The target was the antirestriction protein ArdA from Sulfurovum.

Target sequence: MLRVFITDLAAYNNGYLVGEWVNLPMEKEELELSIKDILSQGEKVCKYGSHEEYFITDYEWEDVTVFSIQEYDNPYLLNEKLTLLTEKVDSVQYKNVKTLLENELVENFEDAIANVDKLIVYENSTMKDVAMQYIEEFVDLNGYHSLIVNHIDYEGIGRDLEIQGSYFKDSSDIFQYIG

Starting minibinder: MKKIKKKKYRLSRAIFGDGGHLSLSAVFVGTLEEIDEFLDEKKEEYRSQGYIVEVEKKDDLILFKLTRDPEKNPDDPDDTIDVRYRIRPIETSN

Predicted starting complex, target first:
């Protein structure tokens, strides 16, 4: 969820802060009423200017920042995007939508939603950890003497994977996009 | 209320080839039916490259043992490849 502070532009330009916090997503008709109410209050407080324009002066993501918010972003378009996000994507994957967008792995928001499952996340991991995971997945180490097992060069394997694969690091995680 | 999604799985692959070639990667995401189609396509790809494909399946592990078809590859009889796939469910929200 995202909340935005929608501000009457005319009132703001005349030194009055007139606005309300709006929780997105919501029904389109509720958003329309909220914006009309903000502009109506702006007219009551400030007699100067045309009270037809509004902009975003503050915002707060409840949990994961999915994308950046700009002052002149269209709140109706933000609402449509967040409605689609909550319908199509499990909340545990919202940060993966962010990662796809920030790393330009997809062309637009709709593509990020359609391909979010194709971003593989190795949380709090190095390439050594990725190598260890895959060796454990594919190699039955119980069939080898412990002296051999205890000397596996997982760091070396990790470097080889990084050279050969489409892995990348972001913050403390390793990612692979297979889309 | 979120709409119910068809369950998806991650397909990971390990290739153990001659000359120390090693590949470990996630390679596909989809339903079990889509994964079966992907694996069938990969079997045919290997056969078109001159391999005999022997398939073993144990739980969520699928092994392609690839050996050269000597009728199609008389000049390269010792080339073998061990390709392993593992299917894991994708974590979803609670």
């Amino acid at each position: 969820m995202l909340r935005v502070f929608i501000t009457d532009l005319a009132a703001y330009n005349n030194g009055y802060l007139v606005g309300e916090w709006v929780n997105l997503p919501m029904e389109k008709e509720e958003l329309e009423l909220s914006i009309k109410d903000i502009l109506s209050q702006g007219e009551k407080v400030c007699k100067y200017g045309s009270h037809e324009e509004y902009f975003i002066t503050d915002y707060e993501w409840e949990d994961v920042t999915v994308f950046s918010i700009q002052e002149y972003d269209n709140p109706y378009l933000l609402n449509e995007k967040l409605t689609l996000l909550t319908e199509k994507v499990d909340s545990v994957q919202y940060k993966n939508v962010k990662t796809l967008l920030e790393n330009e792995l997809v062309e637009n928001f709709e593509d990020a939603i359609a391909n979010v499952d194709k971003l593989i996340v190795y949380e709090n991991s190095t390439m050594k950890d990725v190598a260890m995971q895959y060796i454990e997945e594919f190699v039955d180490l119980n069939g080898y003497h412990s002296l051999i097992v205890n000397h596996i060069d997982y760091e070396g394997i990790g470097r080889d994977l990084e050279i050969q694969g489409s892995y990348f690091k972001d913050s403390s995680d390793i990612f692979q996009y297979i889309g | 209320m979120k709409k119910i999604k068809k369950k998806k799985y991650r397909l990971s692959r390990a290739i153990f080839g001659d000359g120390g070639h090693l590949s470990l990667s996630a390679v596909f995401v989809g339903t079990l039916e889509e994964i079966d189609e992907f694996l069938d396509e990969k079997k045919e790809e290997y056969r078109s490259q001159g391999y005999i494909v022997e398939v073993e399946k144990k739980d969520d592990l699928i092994l392609f043992k690839l050996t050269r078809d000597p009728e199609k590859n008389p000049d390269d009889p010792d080339d073998t490849i061990d390709v392993r796939y593992r299917i894991r469910p994708i974590e979803t929200s609670n």

All structures and outcomes here came from comparing computed models of the complex, not from measurements.

Carrying K8E, Y85W and R88Q, the first candidate was predicted to bind far more weakly than its parent, the starting design. The binder's K8 and R88 had formed salt bridges with the target's D117 and E137, while Y85 had only grazed the target's F138. The candidate could not be placed reliably, so no single change could be blamed.

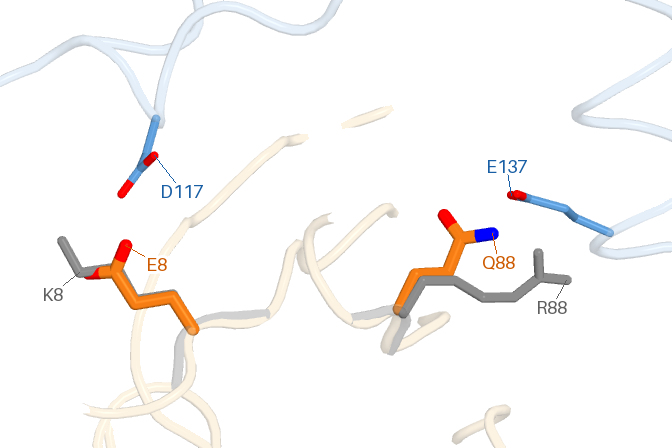
R88Q and K8E are overlaid on the parent's pose, with old side chains gray, new ones orange, and target D117 and E137 blue. Only one of the repeated predictions is pictured each time, with dashes for its possible hydrogen bonds; the discussion ignores those that don't recur across predictions.

After A26F, the predicted affinity was far lower. This alanine, on the binder's second strand, had rested against target I120 and made a backbone hydrogen bond to Y134. No dependable complex emerged with phenylalanine, perhaps because the ring lacked room.

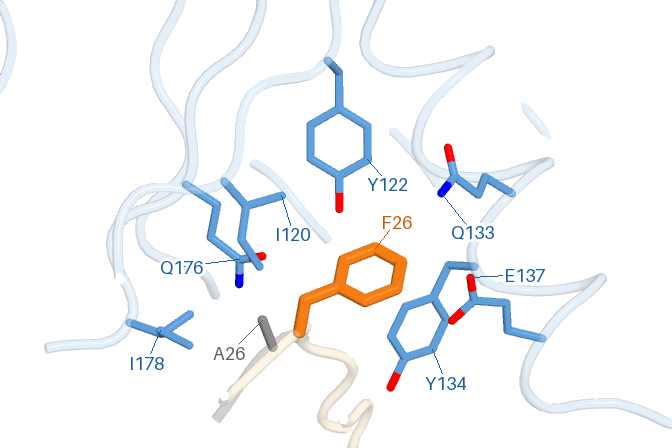
A26F is shown among target I120, Y134, Q176 and I178.

Once Y85R was introduced, the design became a weaker binder in the model. Like tyrosine, arginine on this fifth strand only brushed target F138. Binder L24 lost its backbone hydrogen bond to target Y167, but contacts with Q164 and I178 appeared, leaving the decline without a clear explanation.

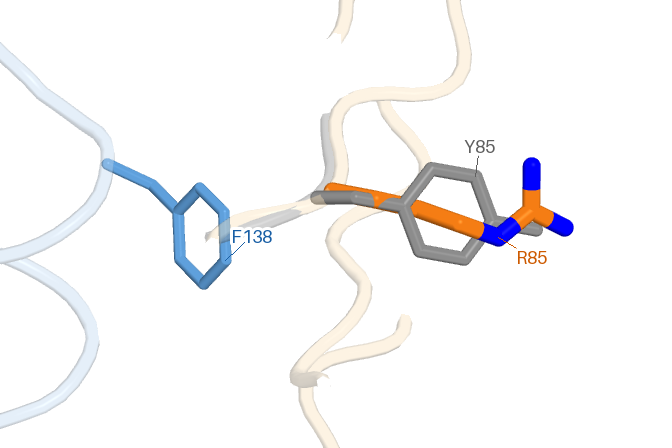
Y85R is shown beside target F138.

Per the model, R10S, S25L and R88V together probably lowered affinity a great deal. Both binder arginines had paired with target E137, and S25 had hydrogen-bonded to target Q176. The new side chains could supply none of this, a plausible reason why no convincing arrangement was found.

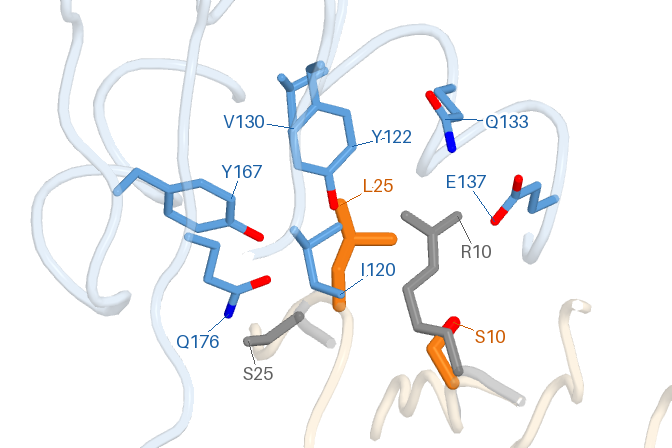
S25L and R10S appear with target I120, E137 and Q176.

With K5V, K8L and A26K, predicted binding was severely impaired relative to the parent. Binder K5 had skimmed target K88 and D90, and K8 had paired with D117. The new geometry was uncertain, though lysine, like phenylalanine, may have been too large for position 26.

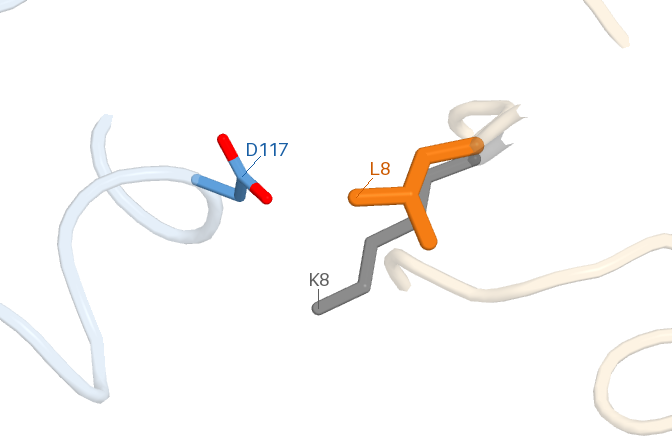
K8L is overlaid on the parent's pose near target D117.

After R88S, the computed affinity was about the same, and the parent stayed. The salt bridge to target E137 disappeared, while binder L22 and S93 gained hydrogen bonds to target Q164 and D90. That bridge seemed dispensable, at least while binder R10 remained available to pair with the same glutamate.

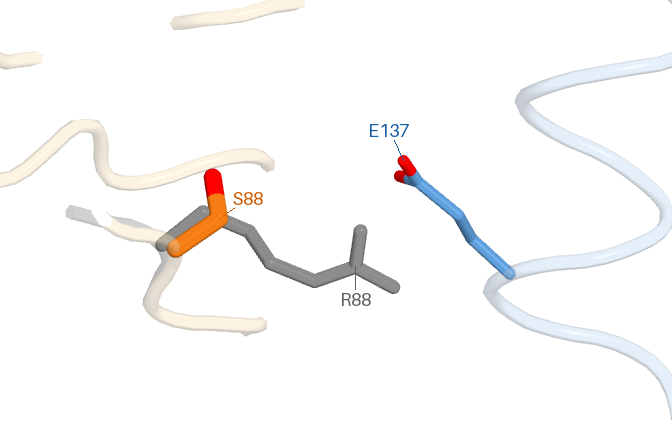
R88S is shown with target E137.

Once S12D, R13P and E91K went in, the candidate became a far weaker predicted binder. On the binder's first strand, S12 had lain against target F138 and R13 had just reached it; E91 had no lasting contact. No trustworthy complex resulted. A charge beside the aromatic ring, or a proline disrupting the strand, could have been responsible.

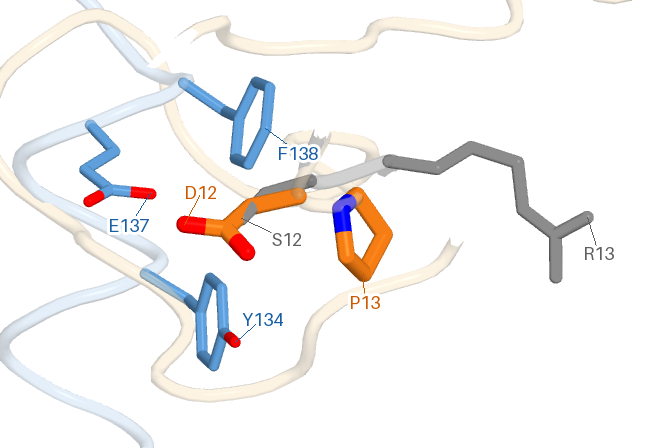
S12D and R13P are overlaid on the parent's pose by target Y134, E137 and F138.

According to the model, F28W probably cut affinity sharply. Binder F28, on the second strand, had made only glancing contact with target I178, and the tryptophan version had no reliable placement. So faint a contact did not explain the loss.

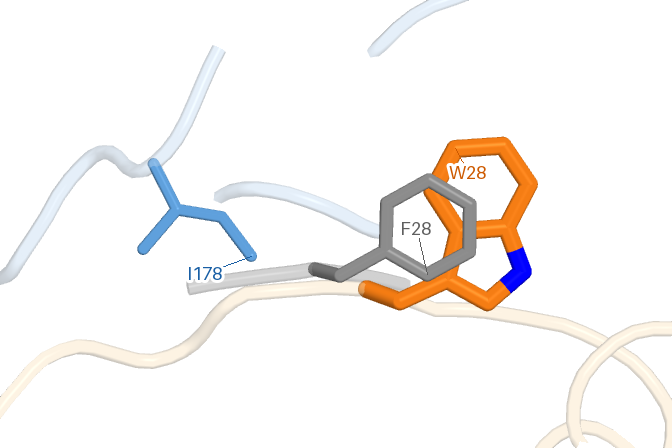
F28W is shown near target I178.

Carrying K2E, R10N and V29I, the binder was expected to bind far less well than the parent. Its K2 had no regular partner, R10 had met target I120 and E137, and V29 had leaned on D117. Losing arginine's reach and charge was a possible cause, but the complex was unresolved and the changes inseparable.

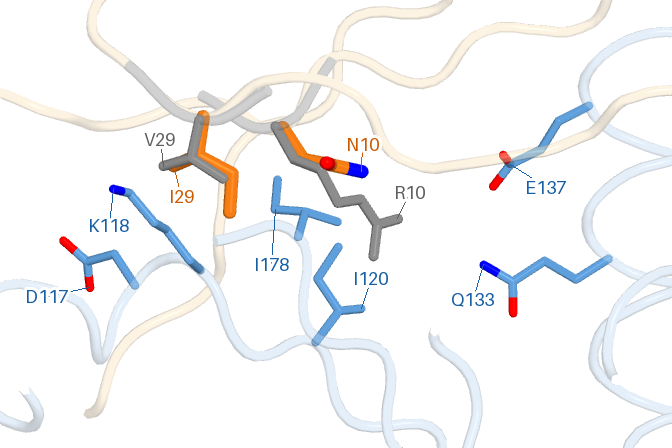
V29I and R10N appear with target D117, I120 and E137.

After R13T, L24V and Y85V, the modelled affinity was much lower. Binder L24 had nestled among target Y134, I135 and L161, whereas R13 and Y85 had been at the fringe of target F138. Without a credible new structure, I could not assign the loss to any one of them.

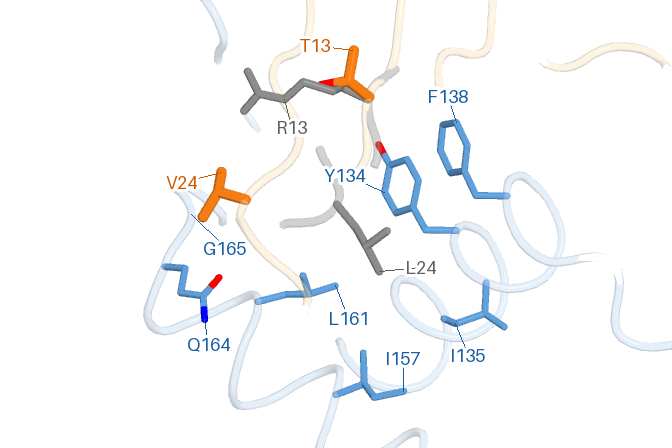
L24V and R13T are overlaid on the parent's pose among target Y134, I135, F138 and L161.

Once V27L was made, the design became a far weaker binder by prediction. Its V27 had scarcely reached target I178, and the new binding mode was uncertain. The contacts offered no explanation, although trading a beta-branched residue for leucine might have unsettled the second strand.

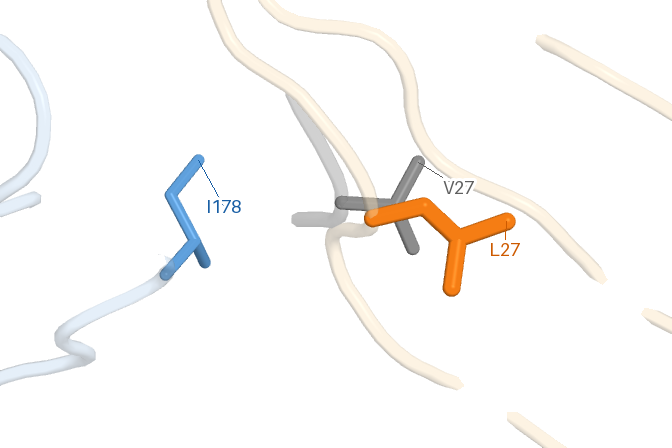
V27L is shown beside target I178.

Per the model, K2R probably did little to affinity. Neither residue in this binder loop held a consistent contact with the target. Binder L24 lost its backbone hydrogen bond to target Y167 at no apparent cost, and the parent was kept.

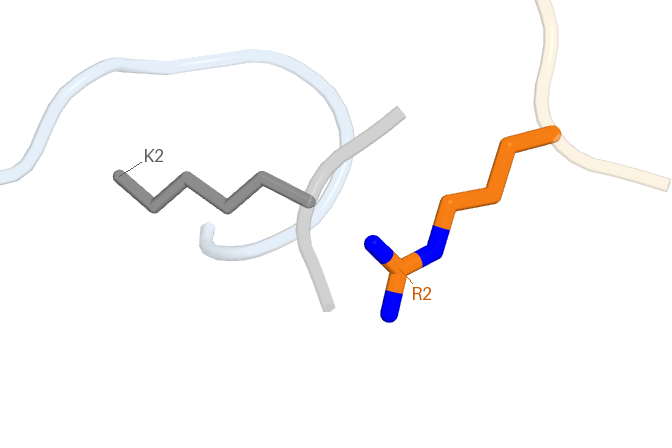
K2R is shown with the parent laid onto the new pose and no target residue close enough to draw.

Bearing K2A, K5I and F16L, the binder fell behind the parent in predicted binding. Position 2 still had no partner, position 5 lost its faint contacts, and L16 did not maintain the contact F16 had made with target V139. That lost hydrophobic packing seemed the likeliest cause, though it was not tested alone.

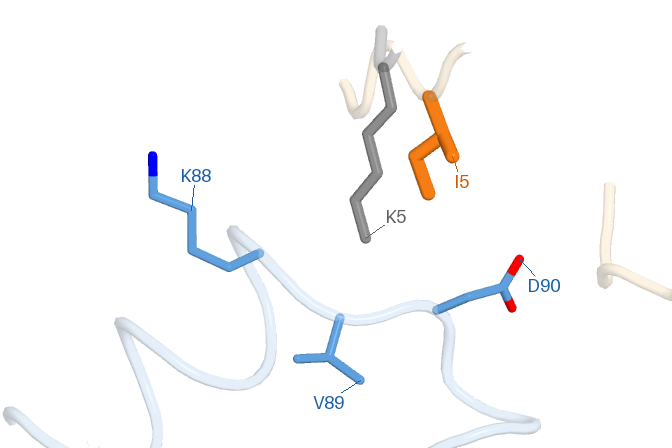
K5I appears with target K88, V89 and D90.

After K5M, the expected affinity was essentially unchanged, so the starting design remained the parent. Lysine had brushed target K88 and D90, and methionine brushed E87 and K88, suggesting that this loop position contributed little.

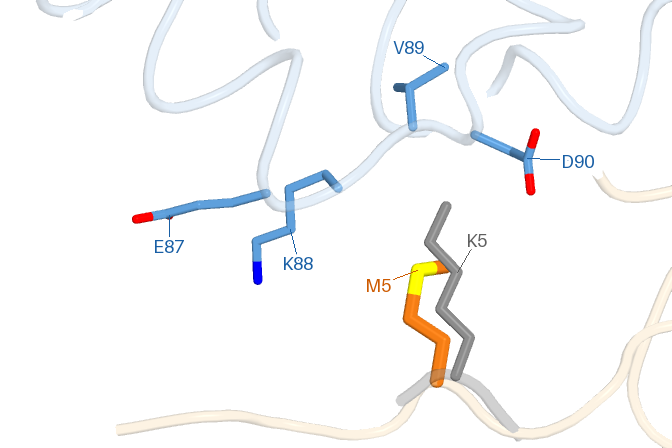
K5M appears with target E87, K88, V89 and D90.

Once S12F, S25G and R84K were introduced, the candidate became a tighter predicted binder, and all three changes passed into the new parent. Where serine had met only target F138, binder F12 lay against both Y134 and F138. G25 gave up the hydrogen bond to target Q176, while K84 preserved arginine's packing against F138 and its hydrogen bond to that residue's backbone.

Elsewhere, binder R10 gained hydrogen bonds to the backbone of target D117 and L119, and the L22 backbone bonded to target Q164. The salt bridge from binder K8 to D117 and the backbone bond from binder A26 to Y134 were lost. An added ring against an aromatic patch was an attractive explanation, but the credit belonged to the three changes together.

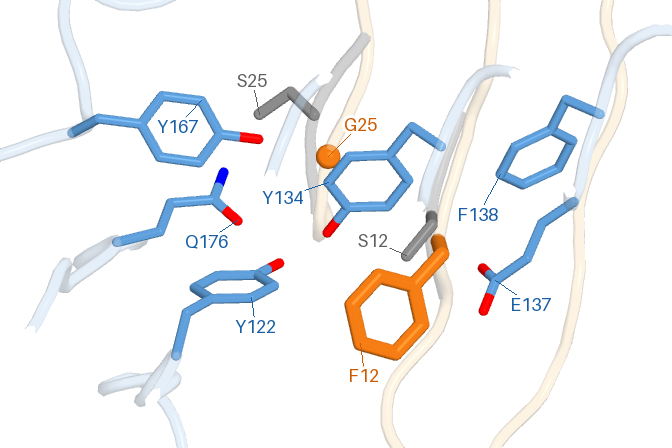
S12F and S25G are shown with target Y134, F138, Y167 and Q176.

By the model's account, L22N, R86H and R88Y probably reduced affinity far below the new parent's. Binder L22 had contacted target I157 and Q164; R86 had pressed against E137 and F138 and bonded to the E137 backbone; R88 had paired with the E137 side chain. No secure placement was found. A polar residue at a hydrophobic contact and the removal of two arginines could each have contributed.

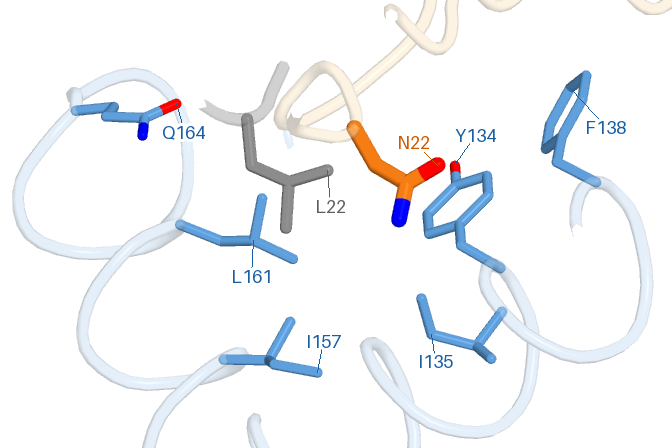
L22N is overlaid on the parent's pose near target I157, L161 and Q164.

Carrying L24A, the binder improved on the parent in predicted binding, and the change was kept. Alanine retained the packing against target Y134 and the backbone hydrogen bond to Y167, but no longer reached L161. A lost contact did not explain a gain; perhaps the smaller side chain let the strand settle more comfortably.

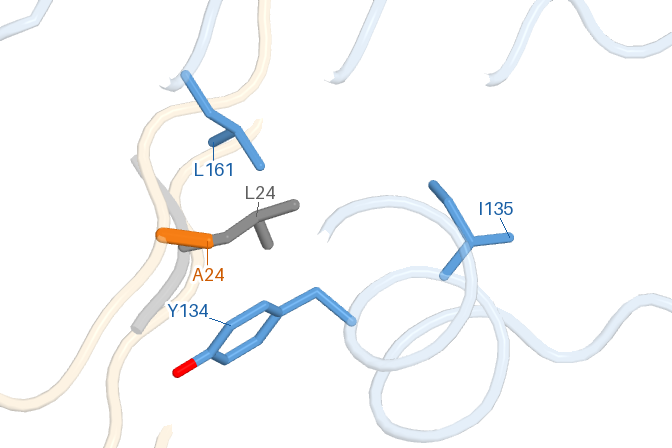
L24A is shown with target Y134, I135 and L161.

That candidate, combining S12F, L24A, S25G and R84K, was the best overall. It was predicted to bind far better than the starting design, with a confidently modelled interface.

Final sequence: MKKIKKKKYRLFRAIFGDGGHLSAGAVFVGTLEEIDEFLDEKKEEYRSQGYIVEVEKKDDLILFKLTRDPEKNPDDPDDTIDVKYRIRPIETSN

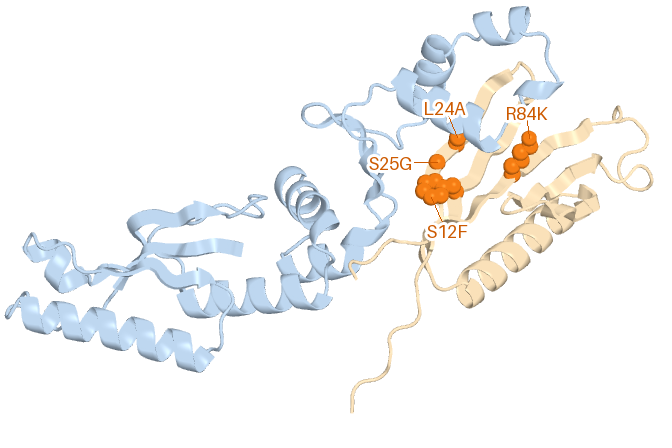
The final complex shows the target in pale blue and the binder in pale orange, with side chains that differ from the start as orange spheres.

So what did this target want? The predictions favored hydrophobic cover for its I120, Y134, F138 and V139, supplied by aromatic residues at binder positions 12 and 16, with A14 and L61 alongside. On the second strand they favored small residues, A24, G25 and A26, with the alanines' backbones bonding to target Y167 and Q176. Binder L22 and V29 flanked them, meeting target L161, and D117 and K118, respectively.

The favored design also kept long, basic side chains at binder positions 10, 84 and 86, which hydrogen-bonded to the target backbone at D117, F138 and E137. Its R88 salt bridge looked optional, and positions 2 and 5 tolerated the single changes tried. The predictions argued against bulk at position 26, larger residues at 27 and 28, and arginine at 85. Less certainly, since the changes came in groups, they also argued against giving up binder R10, F16, L22 or R86, or placing aspartate at 12 or proline at 13.